Biochemist: The target is a transcriptional regulator of the ArsR family: MIADQTLDIERAAGILKLLGDKTRLSMMRILSEHDCCVCEFTEIFQMSQPAISQHLRKLRDVGLVKESRRGQWIIYALNESHEYYPFVKMLLNTLPSQEEKLKELERQGKRISCE

The starting design is a 94-residue minibinder: GLKKEFLKYLKRIDNKQAVIEAFEQIVSEAKDADDDELAKLAAKYLEKAKNSDNLGDVIREFYEEFFRQFGDPDDEALLFFFFLWFKRFFRRNS

Co-folded model of the target and the binder:
């Protein structure tokens, strides 16, 4: 909860450092287009599940993403309530669309319907 | 259930080099992300894999410690995703 907090240079610097990681920035761009589960990120990035889970945990801990569960699925989405959400969304919208990566997962039968 | 299937699968793992490469991948990914905690944990189990004849136990202990530190050890959804990743990794590397 950050609605009543004074803007803090250290918190802003921490968020910017997190977004400076190519994998986390790509994850955020993907999430700006679609909610995704952890297994879809492991396929998209061809990375280990522990490393993907750690990236997602770091984004969640600063409040940039939110986690929800539906059955066995762990679904991630952008946190639109975050104080920096308008700025982060604007930044993400300047980056290349990731829609084709999700369509490729669908063609391979690896896209997880979270709905 | 799923935990029993995972443990049964682990008992059949005998490719030491593939297990070592899996932990080397996690170490490299953690270092690229400046994640000292994951890098230290993965490096610990990389060394255990080099020195152990029971590779299934090494993988199980890593999984349990990883979720104790960074997740929920009672979470069957997290186990499911770990098992899916781990199974596909070794089929690709065998």
């Amino acid at each position: 909860m950050i609605a009543d907090q004074t803007l803090d240079i250290e918190r802003a610097a921490g968020i910017l450092k997190l977004l400076g990681d190519k994998t986390r920035l790509s994850m955020m761009r993907i999430l700006s287009e679609h909610d995704c589960c952890v297994c879809e990120f492991t396929e998209i990035f061809q990375m280990s599940q522990p490393a993907i889970s750690q990236h997602l945990r770091k984004l969640r801990d600063v409040g940039l993403v939110k986690e929800s569960r539906r059955g066995q699925w762990i679904i991630y989405a952008l946190n639109e309530s975050h104080e920096y959400y308008p700025f982060v969304k604007m930044l993400l919208n300047t980056l290349p669309s990731q829609e084709e990566k999700l369509k490729e997962l669908e063609r391979q039968g690896k896209r997880i319907s979270c709905e | 259930g799923l935990k029993k299937e995972f443990l049964k699968y682990l008992k059949r793992i005998d490719n030491k080099q593939a297990v070592i490469e899996a932990f080397e991948q996690i170490v490299s990914e953690a270092k690229d992300a400046d994640d000292d905690e994951l890098a230290k944990l993965a490096a610990k189990y990389l060394e255990k894999a080099k020195n152990s004849d029971n590779l299934g136990d090494v993988i199980r202990e890593f999984y349990e410690e990883f979720f104790r530190q960074f997740g929920d050890p009672d979470d069957e959804a997290l186990l499911f995703f770990f098992f899916l990743w781990f199974k596909r990794f070794f089929r690709r590397n065998s």

How does it sit on the target?

Structural biologist: Every structure and binding effect here is computed rather than measured. The binder's I26, F62, F66, F82 and W85 gather around target P50, while its F80 and F81 lie against target W73. Among the polar contacts, binder E29 hydrogen-bonds to target S48, and binder D35, D75 and R88 form salt bridges with target K58, R69 and E43, respectively.

Biochemist: Take that as the incumbent, the design to beat. What does E29F do, in the binder's second helix?

Structural biologist: It is predicted to weaken binding greatly. The glutamate rests against target M47, S48 and A51 and hydrogen-bonds to both the backbone and side chain of S48. Phenylalanine cannot make those bonds, a plausible cause, though this mutant cannot be placed reliably on the target.

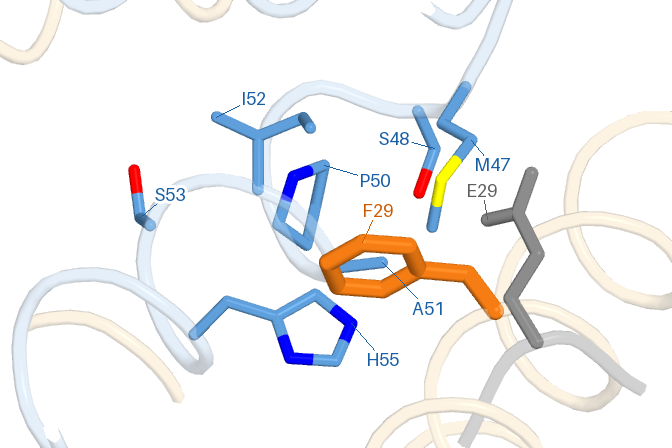
E29F overlaid on the incumbent's pose near target M47, S48 and A51, with the old side chain gray, the new one orange and target residues blue. The close-ups each come from a single predicted structure, whose polar contacts are dashed; the discussion ignores those that don't recur across predictions.

Biochemist: And the charge reversal E29R?

Structural biologist: That mutant is far inferior by the score, and its placement is also uncertain. Arginine's side chain donates hydrogen bonds, whereas target S48 probably needs an acceptor opposite it.

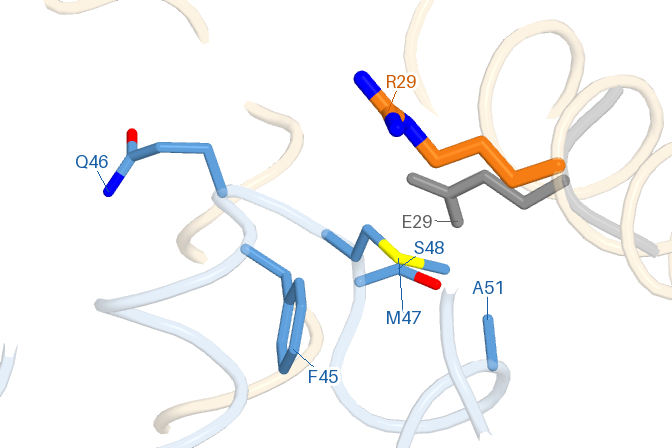
E29R overlaid on the incumbent's pose beside target Q46, M47 and S48.

Biochemist: What about Q25S, a turn earlier in that helix?

Structural biologist: The predicted effect is strongly negative. The glutamine only grazes target Q46, M47 and S48, and serine makes no lasting contact. Such faint contacts do not explain so large a loss.

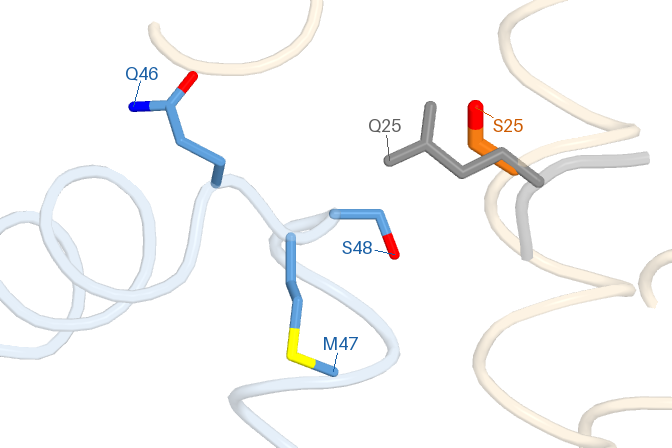
Q25S with target Q46, M47 and S48.

Biochemist: How does E29V fare?

Structural biologist: It is predicted to destabilize the complex severely, and no dependable bound arrangement emerges. Valine cannot replace the glutamate's hydrogen bonds to target S48, and its branched side chain may also suit the helix poorly.

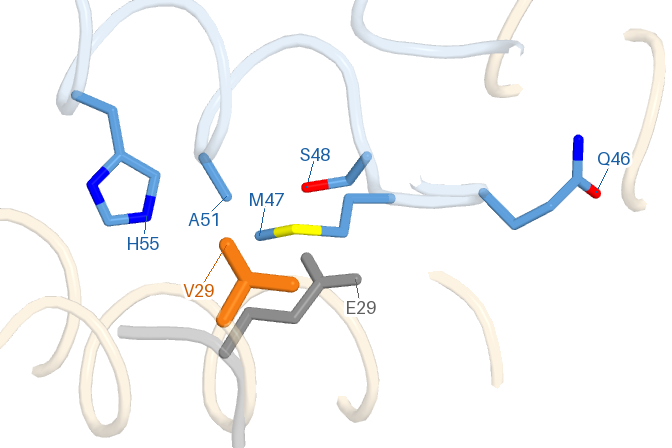
E29V overlaid on the incumbent's pose near target M47, S48 and A51.

Biochemist: What happens with L78E, in the binder's fifth helix?

Structural biologist: This is predicted to strengthen binding, and the mutant becomes the incumbent. Leucine lies against target I74, while glutamate only brushes I74 and R69. An acid may be welcome near that arginine, although no salt bridge between them appears.

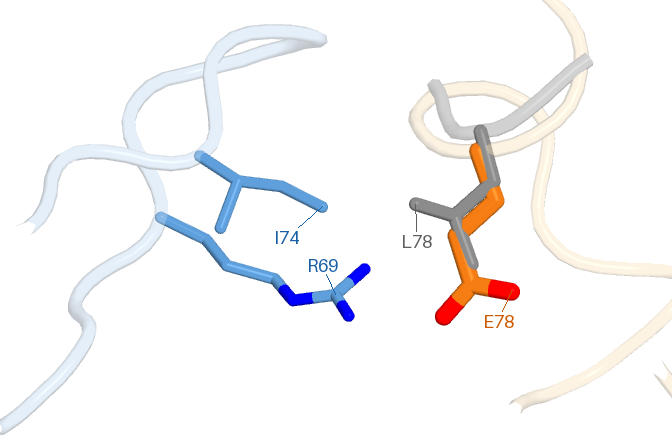
L78E with target R69 and I74.

Biochemist: And R88S, further along the same helix?

Structural biologist: The predicted effect is neutral, so R88 stays. In the incumbent, the arginine merely skims target T42 and E43, and serine skims E43, so there seems little to lose. Binder F81 also picks up contact with target Q49.

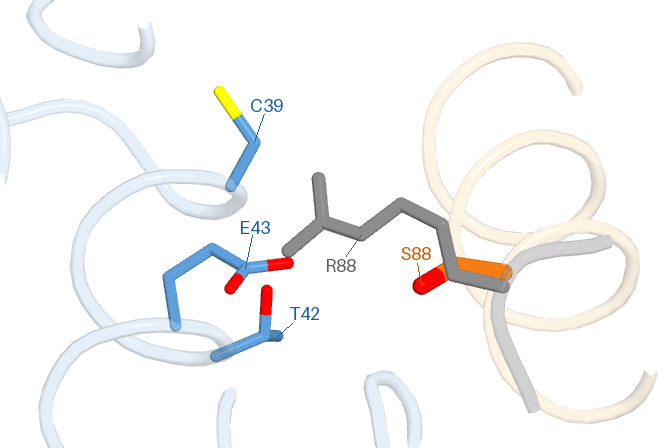
R88S with target C39, T42 and E43.

Biochemist: What does W85L do?

Structural biologist: By the score it is much inferior. Tryptophan spreads from the fifth helix across target S48, Q49 and P50, whereas leucine reaches only Q49. A hydrophobic side chain of that size apparently covers too little.

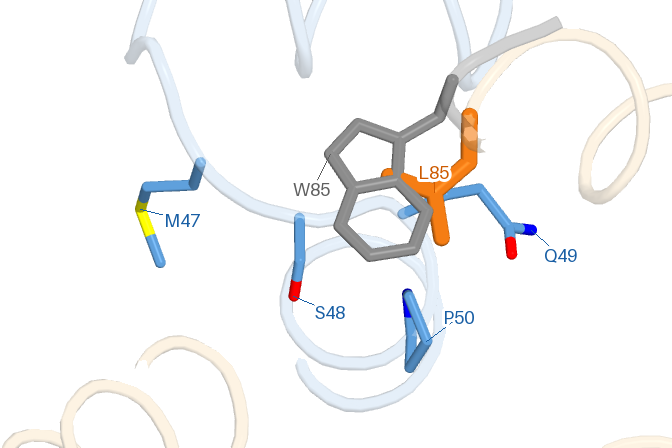
W85L with target S48, Q49 and P50.

Biochemist: How about D35G, in the loop after the binder's second helix?

Structural biologist: It is predicted to weaken binding sharply. Aspartate hydrogen-bonds to target Q54 and pairs with the charge of target K58, and glycine does neither. Binder F66 and F70 also lose contact with Q54, suggesting that the aspartate helps organize this patch.

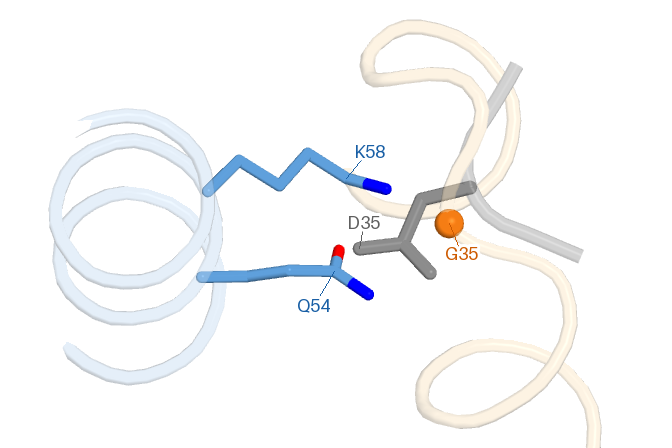
D35G with target Q54 and K58.

Biochemist: And F67M, in the fourth helix?

Structural biologist: The predicted effect is positive, and M67 joins E78 in the incumbent. The position itself just trades a faint contact with target Q49 for one with R57. Around it, binder F66 and F70 gain packing and a backbone hydrogen bond, respectively, with target R57, and binder E78 hydrogen-bonds to target Q49, though binder L38 leaves target P50 and A51. Flexible methionine may let its neighbors settle better.

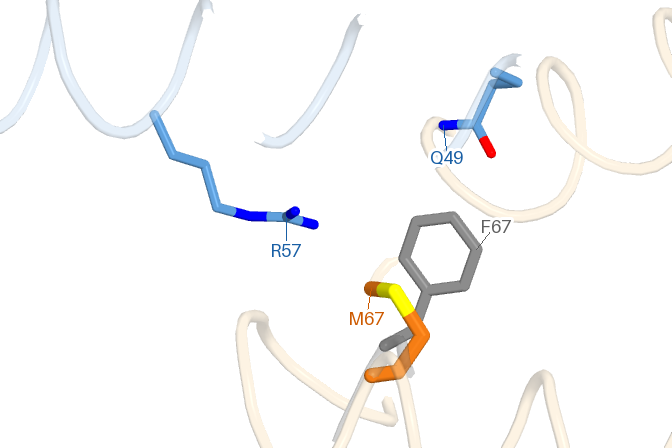
F67M with target Q49 and R57.

Biochemist: What comes of W85T?

Structural biologist: It is predicted to destabilize the complex markedly. Threonine meets target C39 and Q49 but gives up the tryptophan's contacts with S48 and P50, probably for lack of reach. The contacts that binder F66 and F70 have just gained with target R57 disappear too.

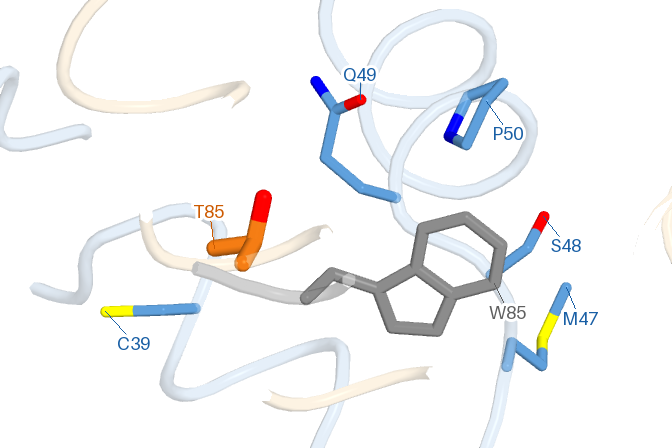
W85T with target C39, S48, Q49 and P50.

Biochemist: What about two fifth-helix substitutions together, F80D+W85F?

Structural biologist: The pair is far inferior by the score. F85 still covers target S48, Q49 and P50. F80, however, lies against target Q72 and W73, whereas D80 hardly reaches Q72, and binder F81 loses target I74. Lost aromatic packing could be responsible, but the two substitutions cannot be judged separately.

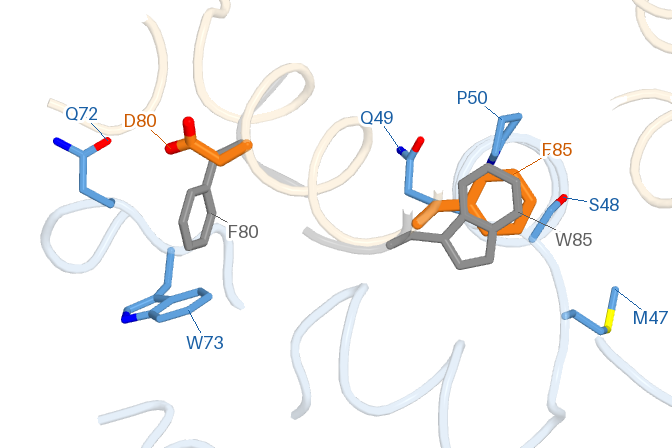
F80D+W85F with target S48, Q49, P50, Q72 and W73.

Biochemist: How does E29D compare?

Structural biologist: It is about level by the score, and the incumbent keeps E29. The shorter aspartate packs less against target S48 but retains both kinds of hydrogen bond to it, along with the contacts to M47 and A51. That points to the carboxylate as the feature that matters.

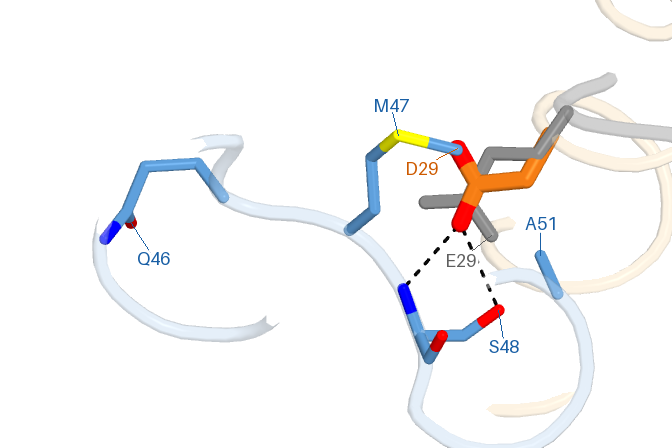
E29D with target M47, S48 and A51.

Biochemist: And R88K?

Structural biologist: Predicted binding is essentially unchanged, so the substitution is not kept. In this incumbent the arginine forms a salt bridge with target E43, and lysine, also positive, does the same.

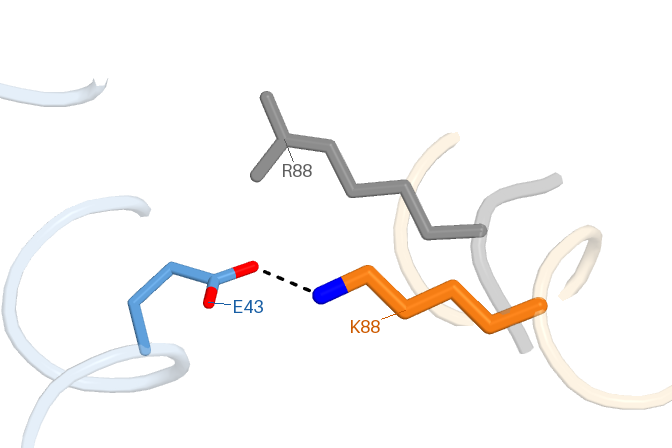
R88K with target E43.

Biochemist: What does F70I+F81A do, across the fourth and fifth helices?

Structural biologist: It is predicted to stabilize the complex, and both substitutions pass into the incumbent. Isoleucine keeps the packing against target R57, loses the backbone hydrogen bond, and touches S53 instead of Q54. Alanine keeps target V38, C39 and Q49 but releases W73 and I74. Binder D35, L38 and F66 gain packing with target Q54, P50 and S53, respectively, while other contacts with target R57 lapse. Less bulk may allow a different seating, though neither substitution can take the credit from this mutant.

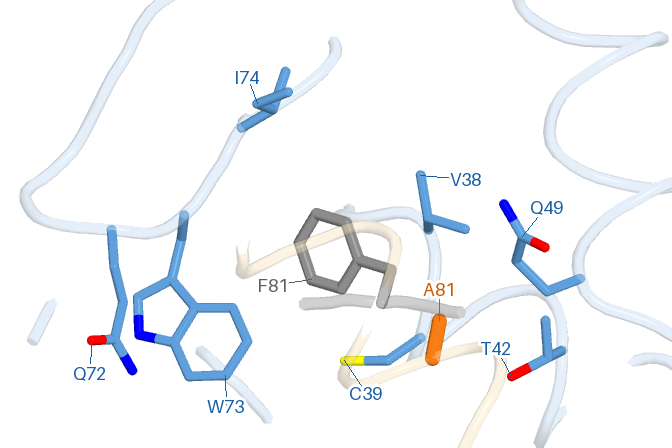
F81A with target V38, C39, Q49, W73 and I74.

Biochemist: How about F66Y, in the fourth helix?

Structural biologist: Its predicted effect is negative. The ring stays on target P50 but shifts from S53 to Q54, and binder I70 also loses target S53. The added hydroxyl may be awkward to accommodate in this packed region.

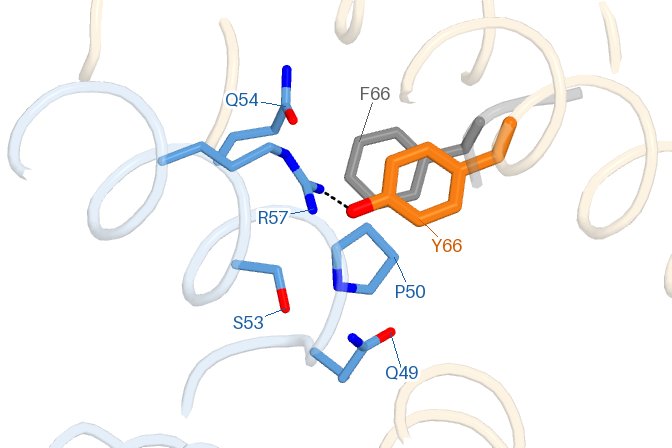
F66Y with target P50, S53 and Q54.

Biochemist: And Q25S+E29G?

Structural biologist: Together they are predicted to weaken binding greatly. Binder position 25 remains at the fringe, while glycine forfeits the hydrogen bonds to target S48 and the packing against M47. The salt bridge from binder D35 to target K58 also goes. Losing the carboxylate probably hurts, but Q25S is costly alone in the starting design, so glycine need not bear all the blame.

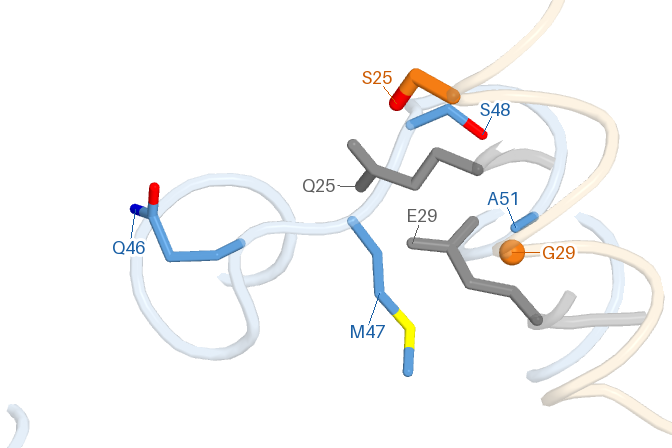
Q25S+E29G with target Q46, M47, S48 and A51.

Biochemist: What happens with D35V?

Structural biologist: This mutant is inferior by the score, and by a wide margin. Valine lies against target Q54 and K58 but offers neither the hydrogen bond nor the salt bridge. Taken with D35G, this suggests that the site depends on aspartate's polar interactions.

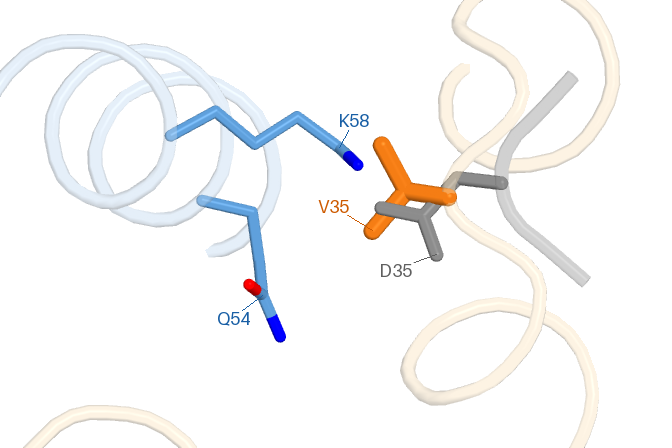
D35V with target Q54 and K58.

Biochemist: What does E29W do?

Structural biologist: The predicted effect is heavily negative. Tryptophan covers target Q46, M47, S48 and A51, yet the glutamate's hydrogen bonds to S48 are gone. Broader contact does not seem to compensate.

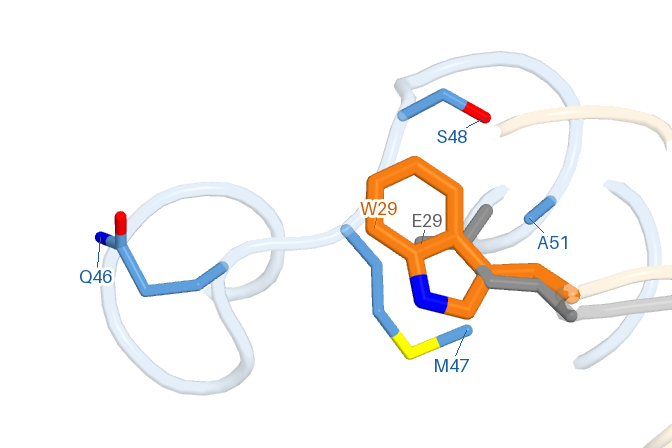
E29W with target Q46, M47, S48 and A51.

Biochemist: And E29D+I70F?

Structural biologist: There is little predicted change, so the incumbent stands. Aspartate again preserves the hydrogen bonds to target S48. Phenylalanine trades target S53 for Q54 and recovers the backbone hydrogen bond with R57. Since E29D alone is neutral in an earlier incumbent, binder position 70 seems to accept either residue. That hints at F81A as the source of the earlier gain, although no mutant tests it alone.

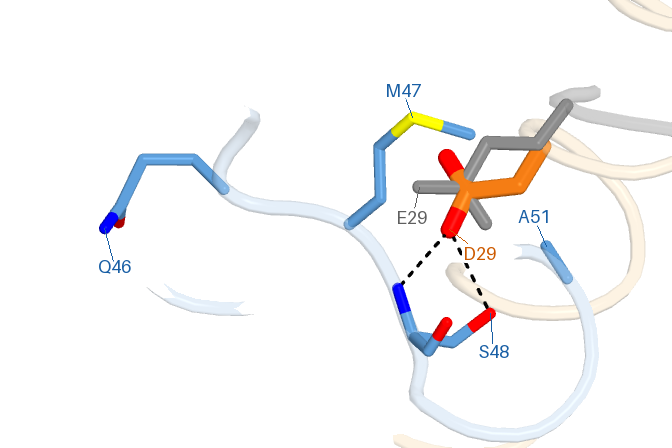
E29D with target Q46, M47, S48 and A51.

Biochemist: Which design ranks highest overall?

Structural biologist: The one carrying F67M+F70I+L78E+F81A. It is far superior to the start by the score, and its interface is predicted with confidence. Its sequence is: GLKKEFLKYLKRIDNKQAVIEAFEQIVSEAKDADDDELAKLAAKYLEKAKNSDNLGDVIREFYEEFMRQIGDPDDEAELFAFFLWFKRFFRRNS

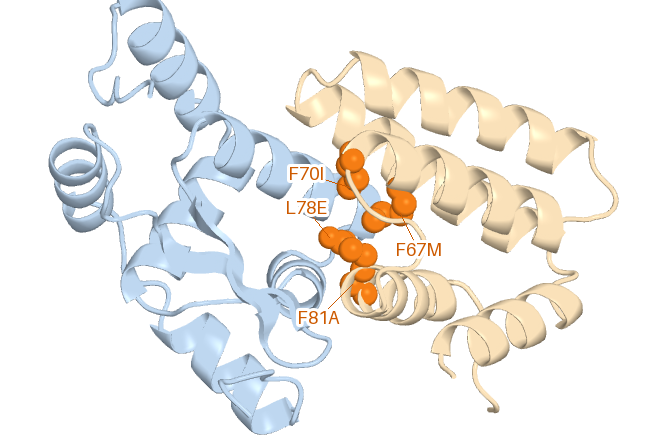
The whole final complex, with the target pale blue, the binder pale orange and the side chains that differ from the start as orange spheres.

Biochemist: So what does this target want from a binder?

Structural biologist: The predictions favor two acidic anchors on the binder: glutamate or aspartate at 29 to hydrogen-bond with target S48, and aspartate at 35 for target Q54 and K58. They favor a hydrophobic cluster around target P50, supplied by binder I26, L38, F62, F66 and F82, with binder W85 against target S48 and binder F80 against target C39 and W73.

Elsewhere on the binder, they prefer glutamine at 25, methionine at 67 and glutamate at 78, which ends up hydrogen-bonded to target Q49 and S53. Alanine suits binder position 81 alongside either isoleucine or phenylalanine at 70, and position 88 tolerates lysine or serine. They argue against removing either acidic anchor, shrinking W85 to leucine or threonine, adding a hydroxyl to F66, shortening Q25 to serine, or combining F80D with W85F.